User: This nanobody covers the face of a beta sheet and a neighboring loop on small ribosomal subunit protein bS6, from Candidatus Coatesbacteria.

The target sequence is: MRDYETTVVLSPELEADRLEAKLDGLRQLFGEGVEIKDQGVQKLAYPINHHTQARYLMVFHKNEPERIADIEAKLRLDESVIRFLTCRGE

The starting nanobody is: DVQLVESGGGLVQPGGSLRLSCAASESIFRFFFMAWYRQGPGEQRELVAVISLRGRTEYADSVKGRFTISRDNAKNMVYLLMSNLRPEDTAVYYCNRGFFEPWGQGTQVTVSS

Folding the sequences together gives this model.
Amino acid sequence: MRDYETTVVLSPELEADRLEAKLDGLRQLFGEGVEIKDQGVQKLAYPINHHTQARYLMVFHKNEPERIADIEAKLRLDESVIRFLTCRGE
Amino acid sequence: DVQLVESGGGLVQPGGSLRLSCAASESIFRFFFMAWYRQGPGEQRELVAVISLRGRTEYADSVKGRFTISRDNAKNMVYLLMSNLRPEDTAVYYCNRGFFEPWGQGTQVTVSS
């Protein structure tokens, strides 16, 4: 088990009920004890997939290092996830 | 009202070292992730290093083992220590708060004999 911080950048176009369902899915994906801080919709420094704004989530989680590749594979398949970045340290 | 000011660039010989600094004017809402990017001549801006709020780091493969990112949250400063510099490290270096505005003006690093 190690501590990780994952940035998740979401499409700004999710309505409130779809956003909450997305957040619940992310909690399930990252596992028990995950902490998600929603920093809201922010202006992107450059356009990504034609978006000029995106929702900025900070995800603090504990996982075995072996699970990170699977988590990121699932994030890559999620249409609402524009970008993600995991900081592992070391 | 948020400013990012990069400094510490210059001309250095291959194998040399530089420490870049990034000063931000306000602290509590700006320092979630901090990152260094670079843009070489005729190239797209690329991510070089990231440091999270709690101090975890990631690096581009091309700089791993040579560059070290750090932050001083009390001083609202982010640093990039670059060692064993190569000509391909020549670029304008920018600090940024993750994927989001603002950009600073950058600081030029030139590695040439």

How should I read the changes?

Advisor: Each step is compared with the current lead, initially the starting nanobody. All structures and effects on binding are computed predictions, not measurements. Numbering runs sequentially along each chain, without an antibody scheme, and changes are always in the binder.

User: What happens with S52T and F99L together?

Advisor: In CDR2, S52 hydrogen-bonds to target E5 and touches C87. In CDR3, F99 rests on target T7, V9 and R83 and pairs backbones with A45. The variant is a poorer predicted binder. It has no reliable pose, and neither change can be blamed individually.

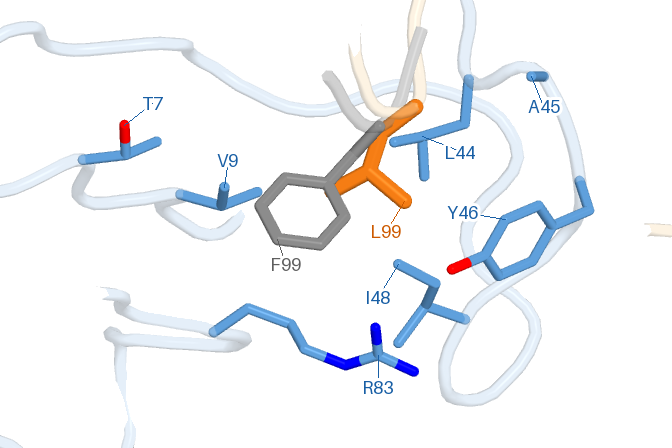
F99L near target T7, V9, A45 and R83, with the old side chain gray, the new one orange and target residues blue. The close-ups each come from a single predicted structure, whose polar contacts are dashed; the text follows the consensus of the predictions, so the two can differ.

User: And R97F?

Advisor: R97, in CDR3, only grazes target Q42. Phenylalanine here makes a poorer predicted binder. Its placement is uncertain, and so faint an original contact hardly explains the loss.

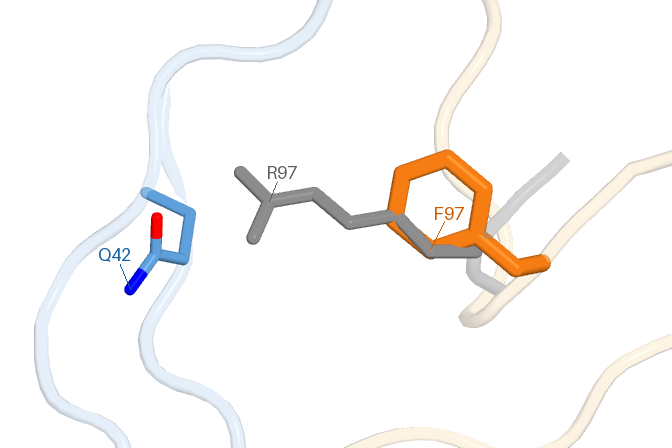
R97F beside target Q42.

User: What does E58M do?

Advisor: E58, in CDR2, touches target C87 and holds R88 by a salt bridge and a hydrogen bond to its backbone. The result is neither a better nor a poorer predicted binder, so the lead stays. Methionine lies against target L85 instead, perhaps trading polar bonds for nonpolar contact of similar value.

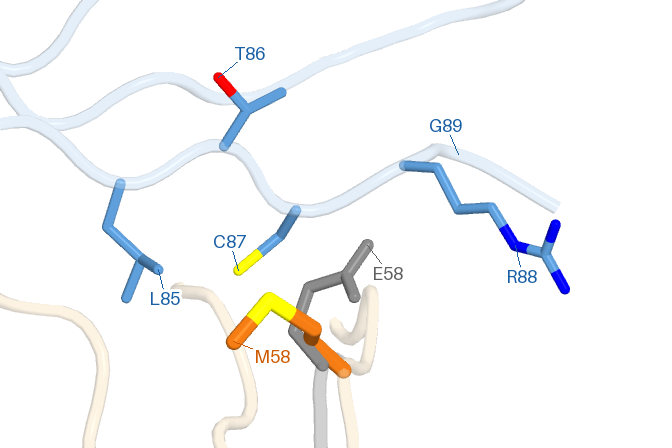
E58M with target L85, C87 and R88.

User: How about F33R?

Advisor: F33, in CDR1, sits against target T7 and Y56, with a backbone hydrogen bond to the latter. This change gives a poorer predicted binder. No dependable pose emerges, possibly because a flexible, charged chain cannot replace a ring against the sheet.

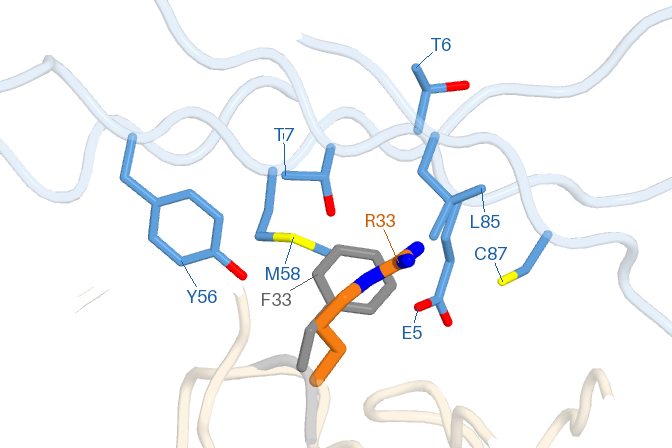
F33R among target E5, T7, Y56 and M58.

User: What about R56F?

Advisor: R56, in CDR2, lies against target D3, C87 and R88 and hydrogen-bonds to the D3 backbone. The variant is a much better predicted binder and becomes the current lead. F56 covers target D3, Y4, E5, C87, R88 and G89. Binder R54 gains a bond to the target's Y4 backbone and loses its salt bridge with E35. The ring probably fits well across these adjacent strands, and it removes a positive charge beside target R88.

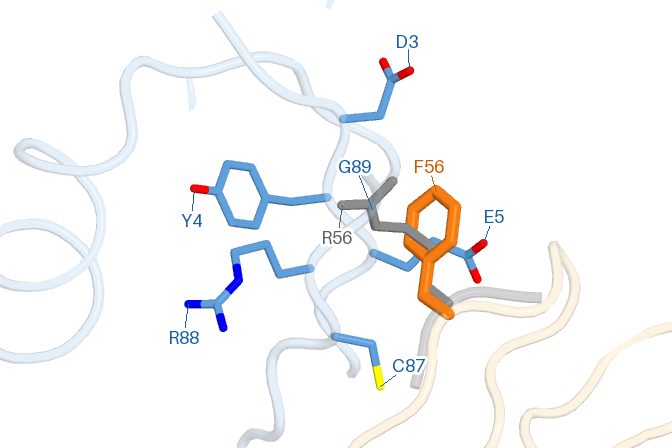
R56F with target D3, Y4, E5, C87, R88 and G89.

User: With F56 in place, what does R97W do?

Advisor: R97 still just brushes target Q42. With tryptophan, the design is a poorer predicted binder. W97 finds no lasting contact, and binder R54 loses its bond to target Y4 and a salt bridge it makes with E5 in the lead. As phenylalanine also fares badly, aromatic bulk may not suit this position.

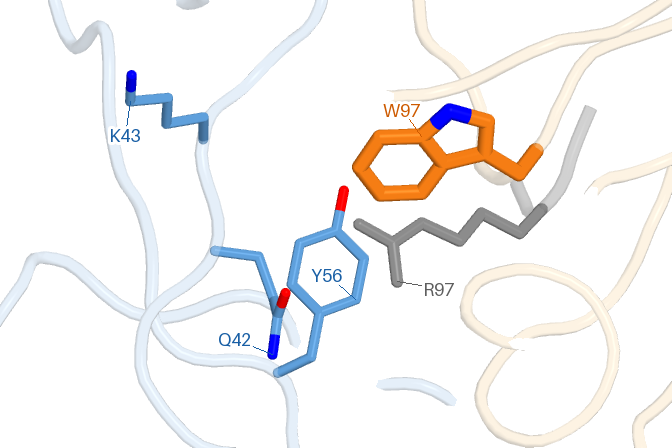
R97W near target Q42, K43 and Y56.

User: And G98L?

Advisor: G98, in CDR3, has no consistent contact with the target. Leucine yields a far better predicted binder, the new lead. L98 meets target L85, while binder F33 gives up L85 and gains E5 and T6. Leucine likely fills a nonpolar gap, and may also stiffen the loop.

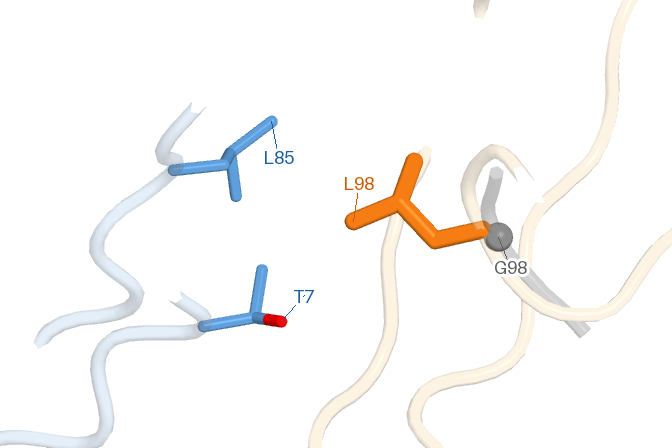
G98L with target T7 and L85.

User: What comes of R54W on the F56, L98 design?

Advisor: R54, in CDR2, engages target E5 through packing, a backbone hydrogen bond and a salt bridge. The change leaves a poorer predicted binder. Tryptophan keeps the first two and adds target F60, which apparently cannot make up for the lost charge pairing.

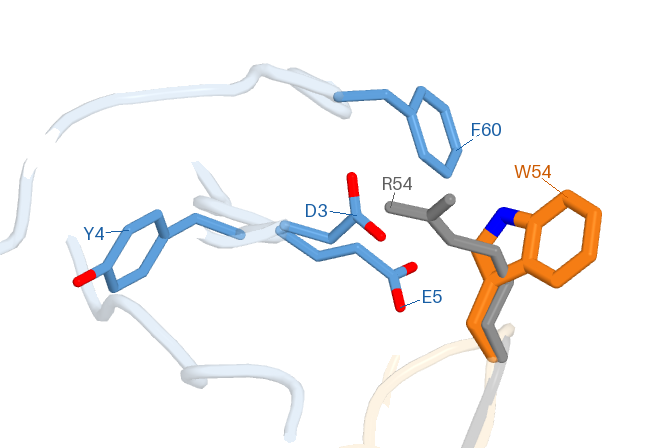
R54W near target Y4, E5 and F60.

User: What if S52I is paired with E101Y?

Advisor: S52 bonds to target E5 and touches C87, while E101, in CDR3, pairs backbones and forms a salt bridge with target K43. Together the changes make a much poorer predicted binder. The pose is unresolved. Both remove polar side-chain interactions, but their effects cannot be separated.

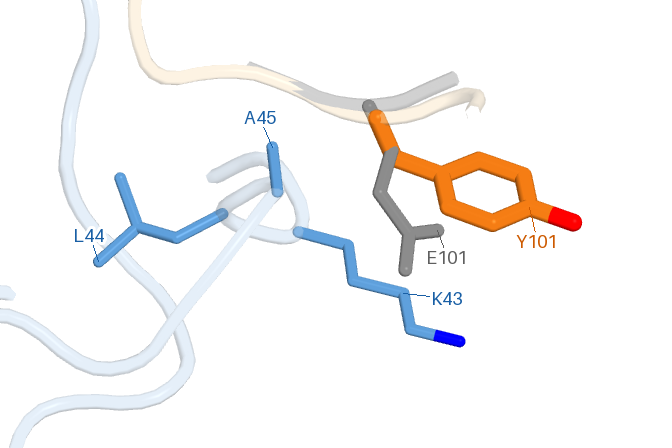
E101Y beside target K43, L44 and A45.

User: How does F56T fare?

Advisor: F56 spans the target patch from D3 across to G89. A far poorer predicted binder results. Threonine reaches only C87 and R88, and binder R54 loses its salt bridge with target E5. The small side chain seems unable to bridge the two strands.

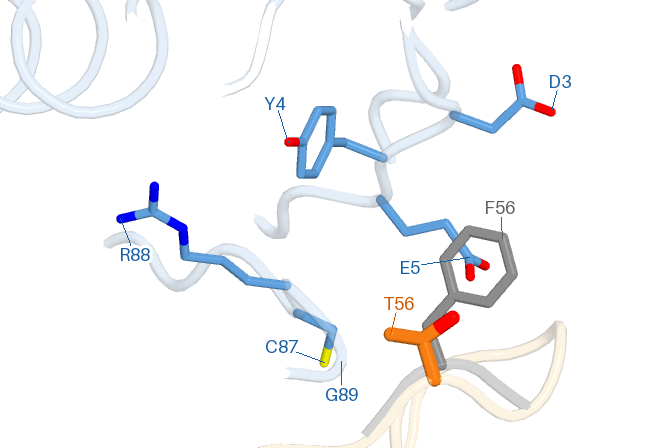
F56T with target D3, Y4, E5, C87 and R88.

User: And F32L with S52Q?

Advisor: F32, in CDR1, leans on target Q39 and Y56, and S52 sits against E5 and C87. This is a much poorer predicted binder. It cannot be placed with confidence. Lost ring contact or crowding near target E5 could be responsible.

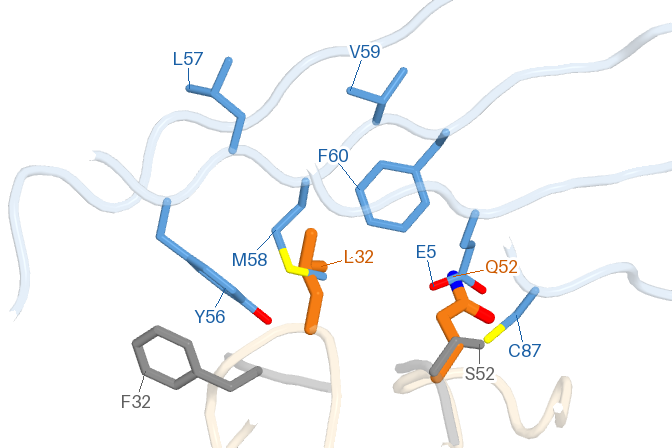
F32L and S52Q, laid onto the earlier design's pose, near target E5, Y56, M58 and C87.

User: What does F33I do?

Advisor: F33 now touches target E5, T6, T7, M58 and C87, and its backbone bonds to Y56. Isoleucine makes the design a poorer predicted binder. It contacts only Y56, keeping the bond. Taken with the arginine result, this suggests the ring's shape matters beyond being nonpolar.

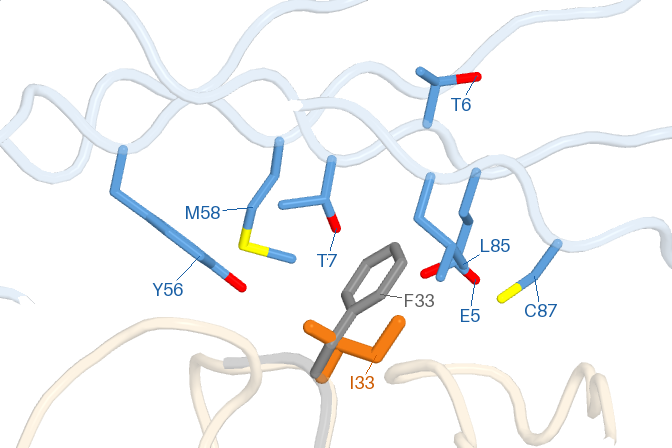
F33I among target E5, T6, T7, Y56, M58 and C87.

User: What about S52N alone?

Advisor: S52 has its hydrogen bond to target E5 and its contact with C87. The variant is a far poorer predicted binder. Asparagine keeps both, yet binder R54 loses its backbone bond to target E5, and binder F32 and F33 lose target Q39 and T6 respectively. The extra bulk probably nudges neighboring residues out of place.

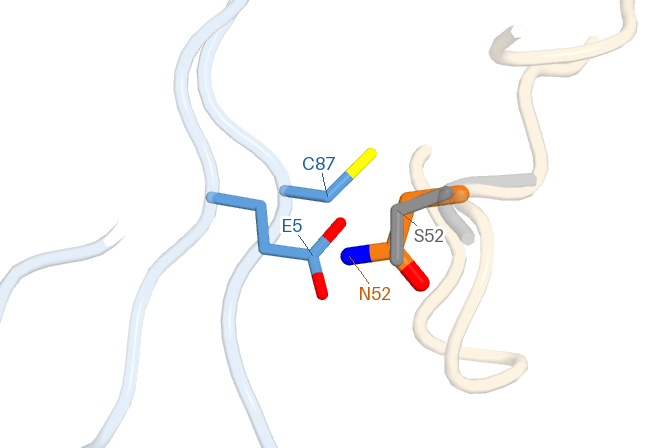
S52N beside target E5 and C87.

User: And F32P together with N96D?

Advisor: F32 rests on target Q39 and Y56, while N96, at the base of CDR3, skims A45. The pair produces a much poorer predicted binder. P32 touches target Y56 and M58, D96 has no stable contact, and binder S52 and L53 lose target C87 and M58 respectively. Proline may distort CDR1, though the added charge could also contribute.

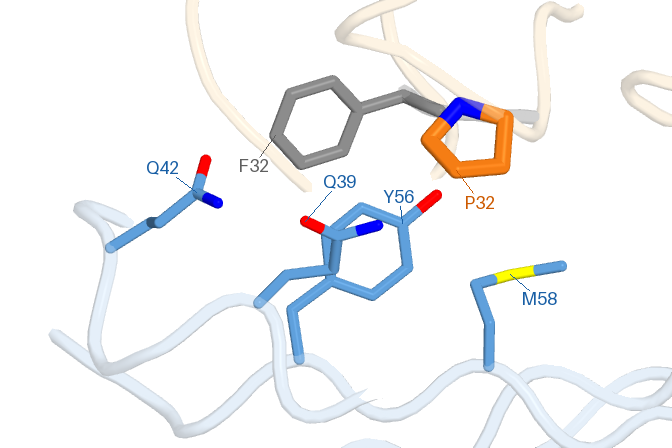
F32P near target Q39, Q42, Y56 and M58.

User: How do F32R and F100I fare?

Advisor: F32 meets target Q39 and Y56, and F100, in CDR3, nestles among V9, Q42, L44, A54 and Y56. Replacing both gives a far poorer predicted binder. R32 only grazes target M58, I100 keeps just Q42 and Y56, and binder F33 loses its backbone bond to Y56. Reduced packing around that tyrosine is a plausible cause, with neither change isolated.

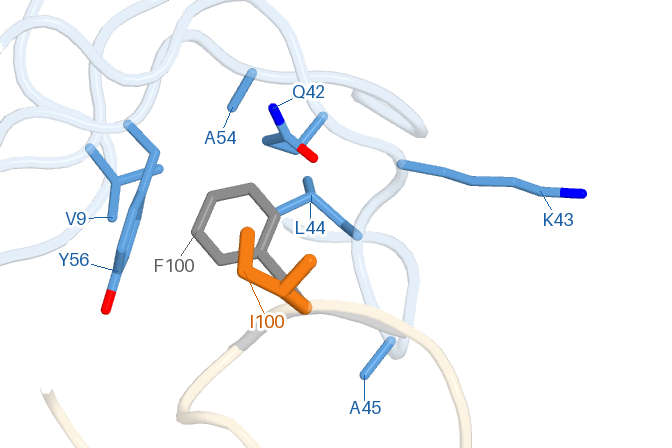
F100I among target V9, Q42, L44, A54 and Y56.

User: What happens with S52K and F56W?

Advisor: Both S52 and F56 contact target E5 and C87, with F56 extending over D3, Y4, R88 and G89. The combination is a much poorer predicted binder. No trustworthy pose is found. Two larger side chains may overcrowd the shared patch.

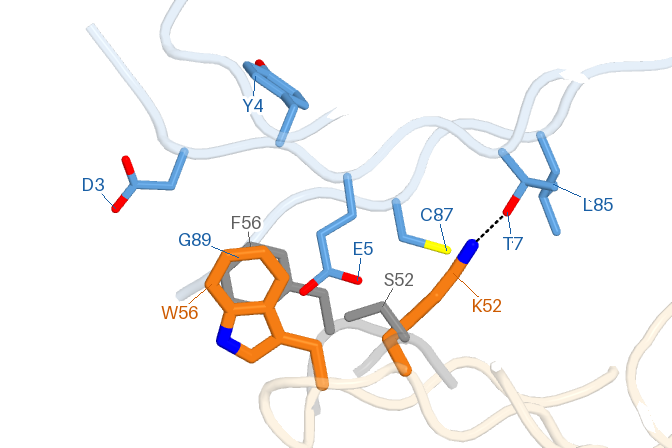
F56W and S52K near target D3, Y4, E5 and C87.

User: And F56W by itself?

Advisor: F56 covers that same two-strand patch. Tryptophan alone makes a poorer predicted binder, though less severely, suggesting that S52K adds harm of its own. W56 touches the same target residues as phenylalanine, so the contacts do not explain the drop.

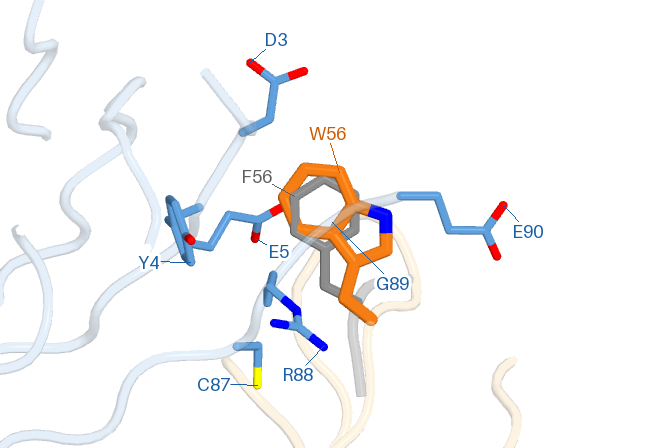
F56W with target D3, Y4, E5, C87, R88 and G89.

User: What about F100L with E101G?

Advisor: F100 lies among target V9, Q42, L44, A54 and Y56, and E101 holds K43 by backbone pairing and a salt bridge. This variant is a better predicted binder and becomes the current lead. L100 retains Q42, L44 and Y56, and G101 keeps the backbone pairing. Binder L98 takes over the backbone bond to target Y56 from F33, and binder F32 gains target Q42. Smaller residues may let CDR3 settle differently, but neither change can take sole credit.

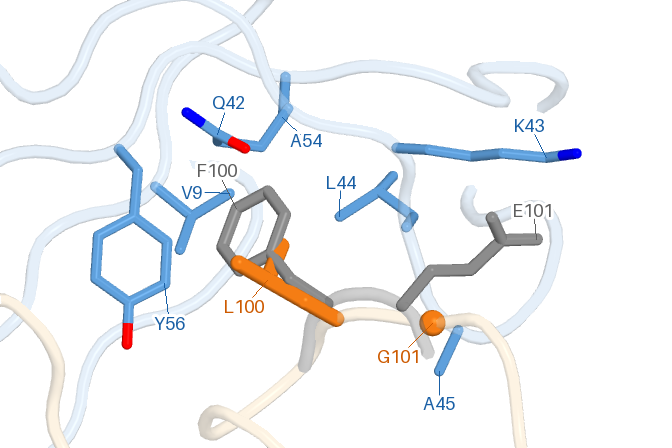
F100L and E101G near target Q42, K43, L44 and Y56.

User: Which design is best overall?

Advisor: The one carrying R56F, G98L, F100L and E101G. It is a far better predicted binder than the start, with a confidently modelled interface.

Its sequence is: DVQLVESGGGLVQPGGSLRLSCAASESIFRFFFMAWYRQGPGEQRELVAVISLRGFTEYADSVKGRFTISRDNAKNMVYLLMSNLRPEDTAVYYCNRLFLGPWGQGTQVTVSS

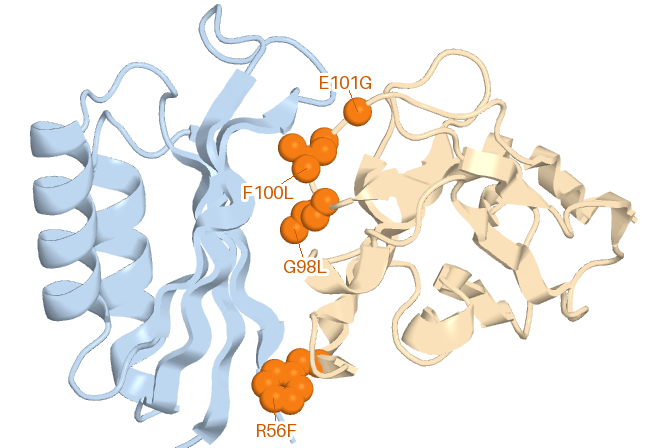
The final complex, with the target pale blue, the binder pale orange and side chains that differ from the start as orange spheres.

User: So what does this target want from a binder?

Advisor: The predictions favor close packing on the sheet, with polar anchors at target E5. On the binder, that means phenylalanine at 56 across the target's D3 and C87 strands, phenylalanine at 33 over T7 and M58, and leucine at 98 against L85. A small serine at 52 and a positive arginine at 54 suit target E5.

Binder F99 and G101 pair backbones with target A45 and K43. The salt bridge to K43 appears dispensable, at least alongside L100, and position 58 accepts glutamate or methionine. F32 and F99 seem worth keeping, though neither is changed alone.

The predictions disfavor enlarging 52, threonine or tryptophan at 56, tryptophan at 54, arginine or isoleucine at 33, and phenylalanine or tryptophan at 97.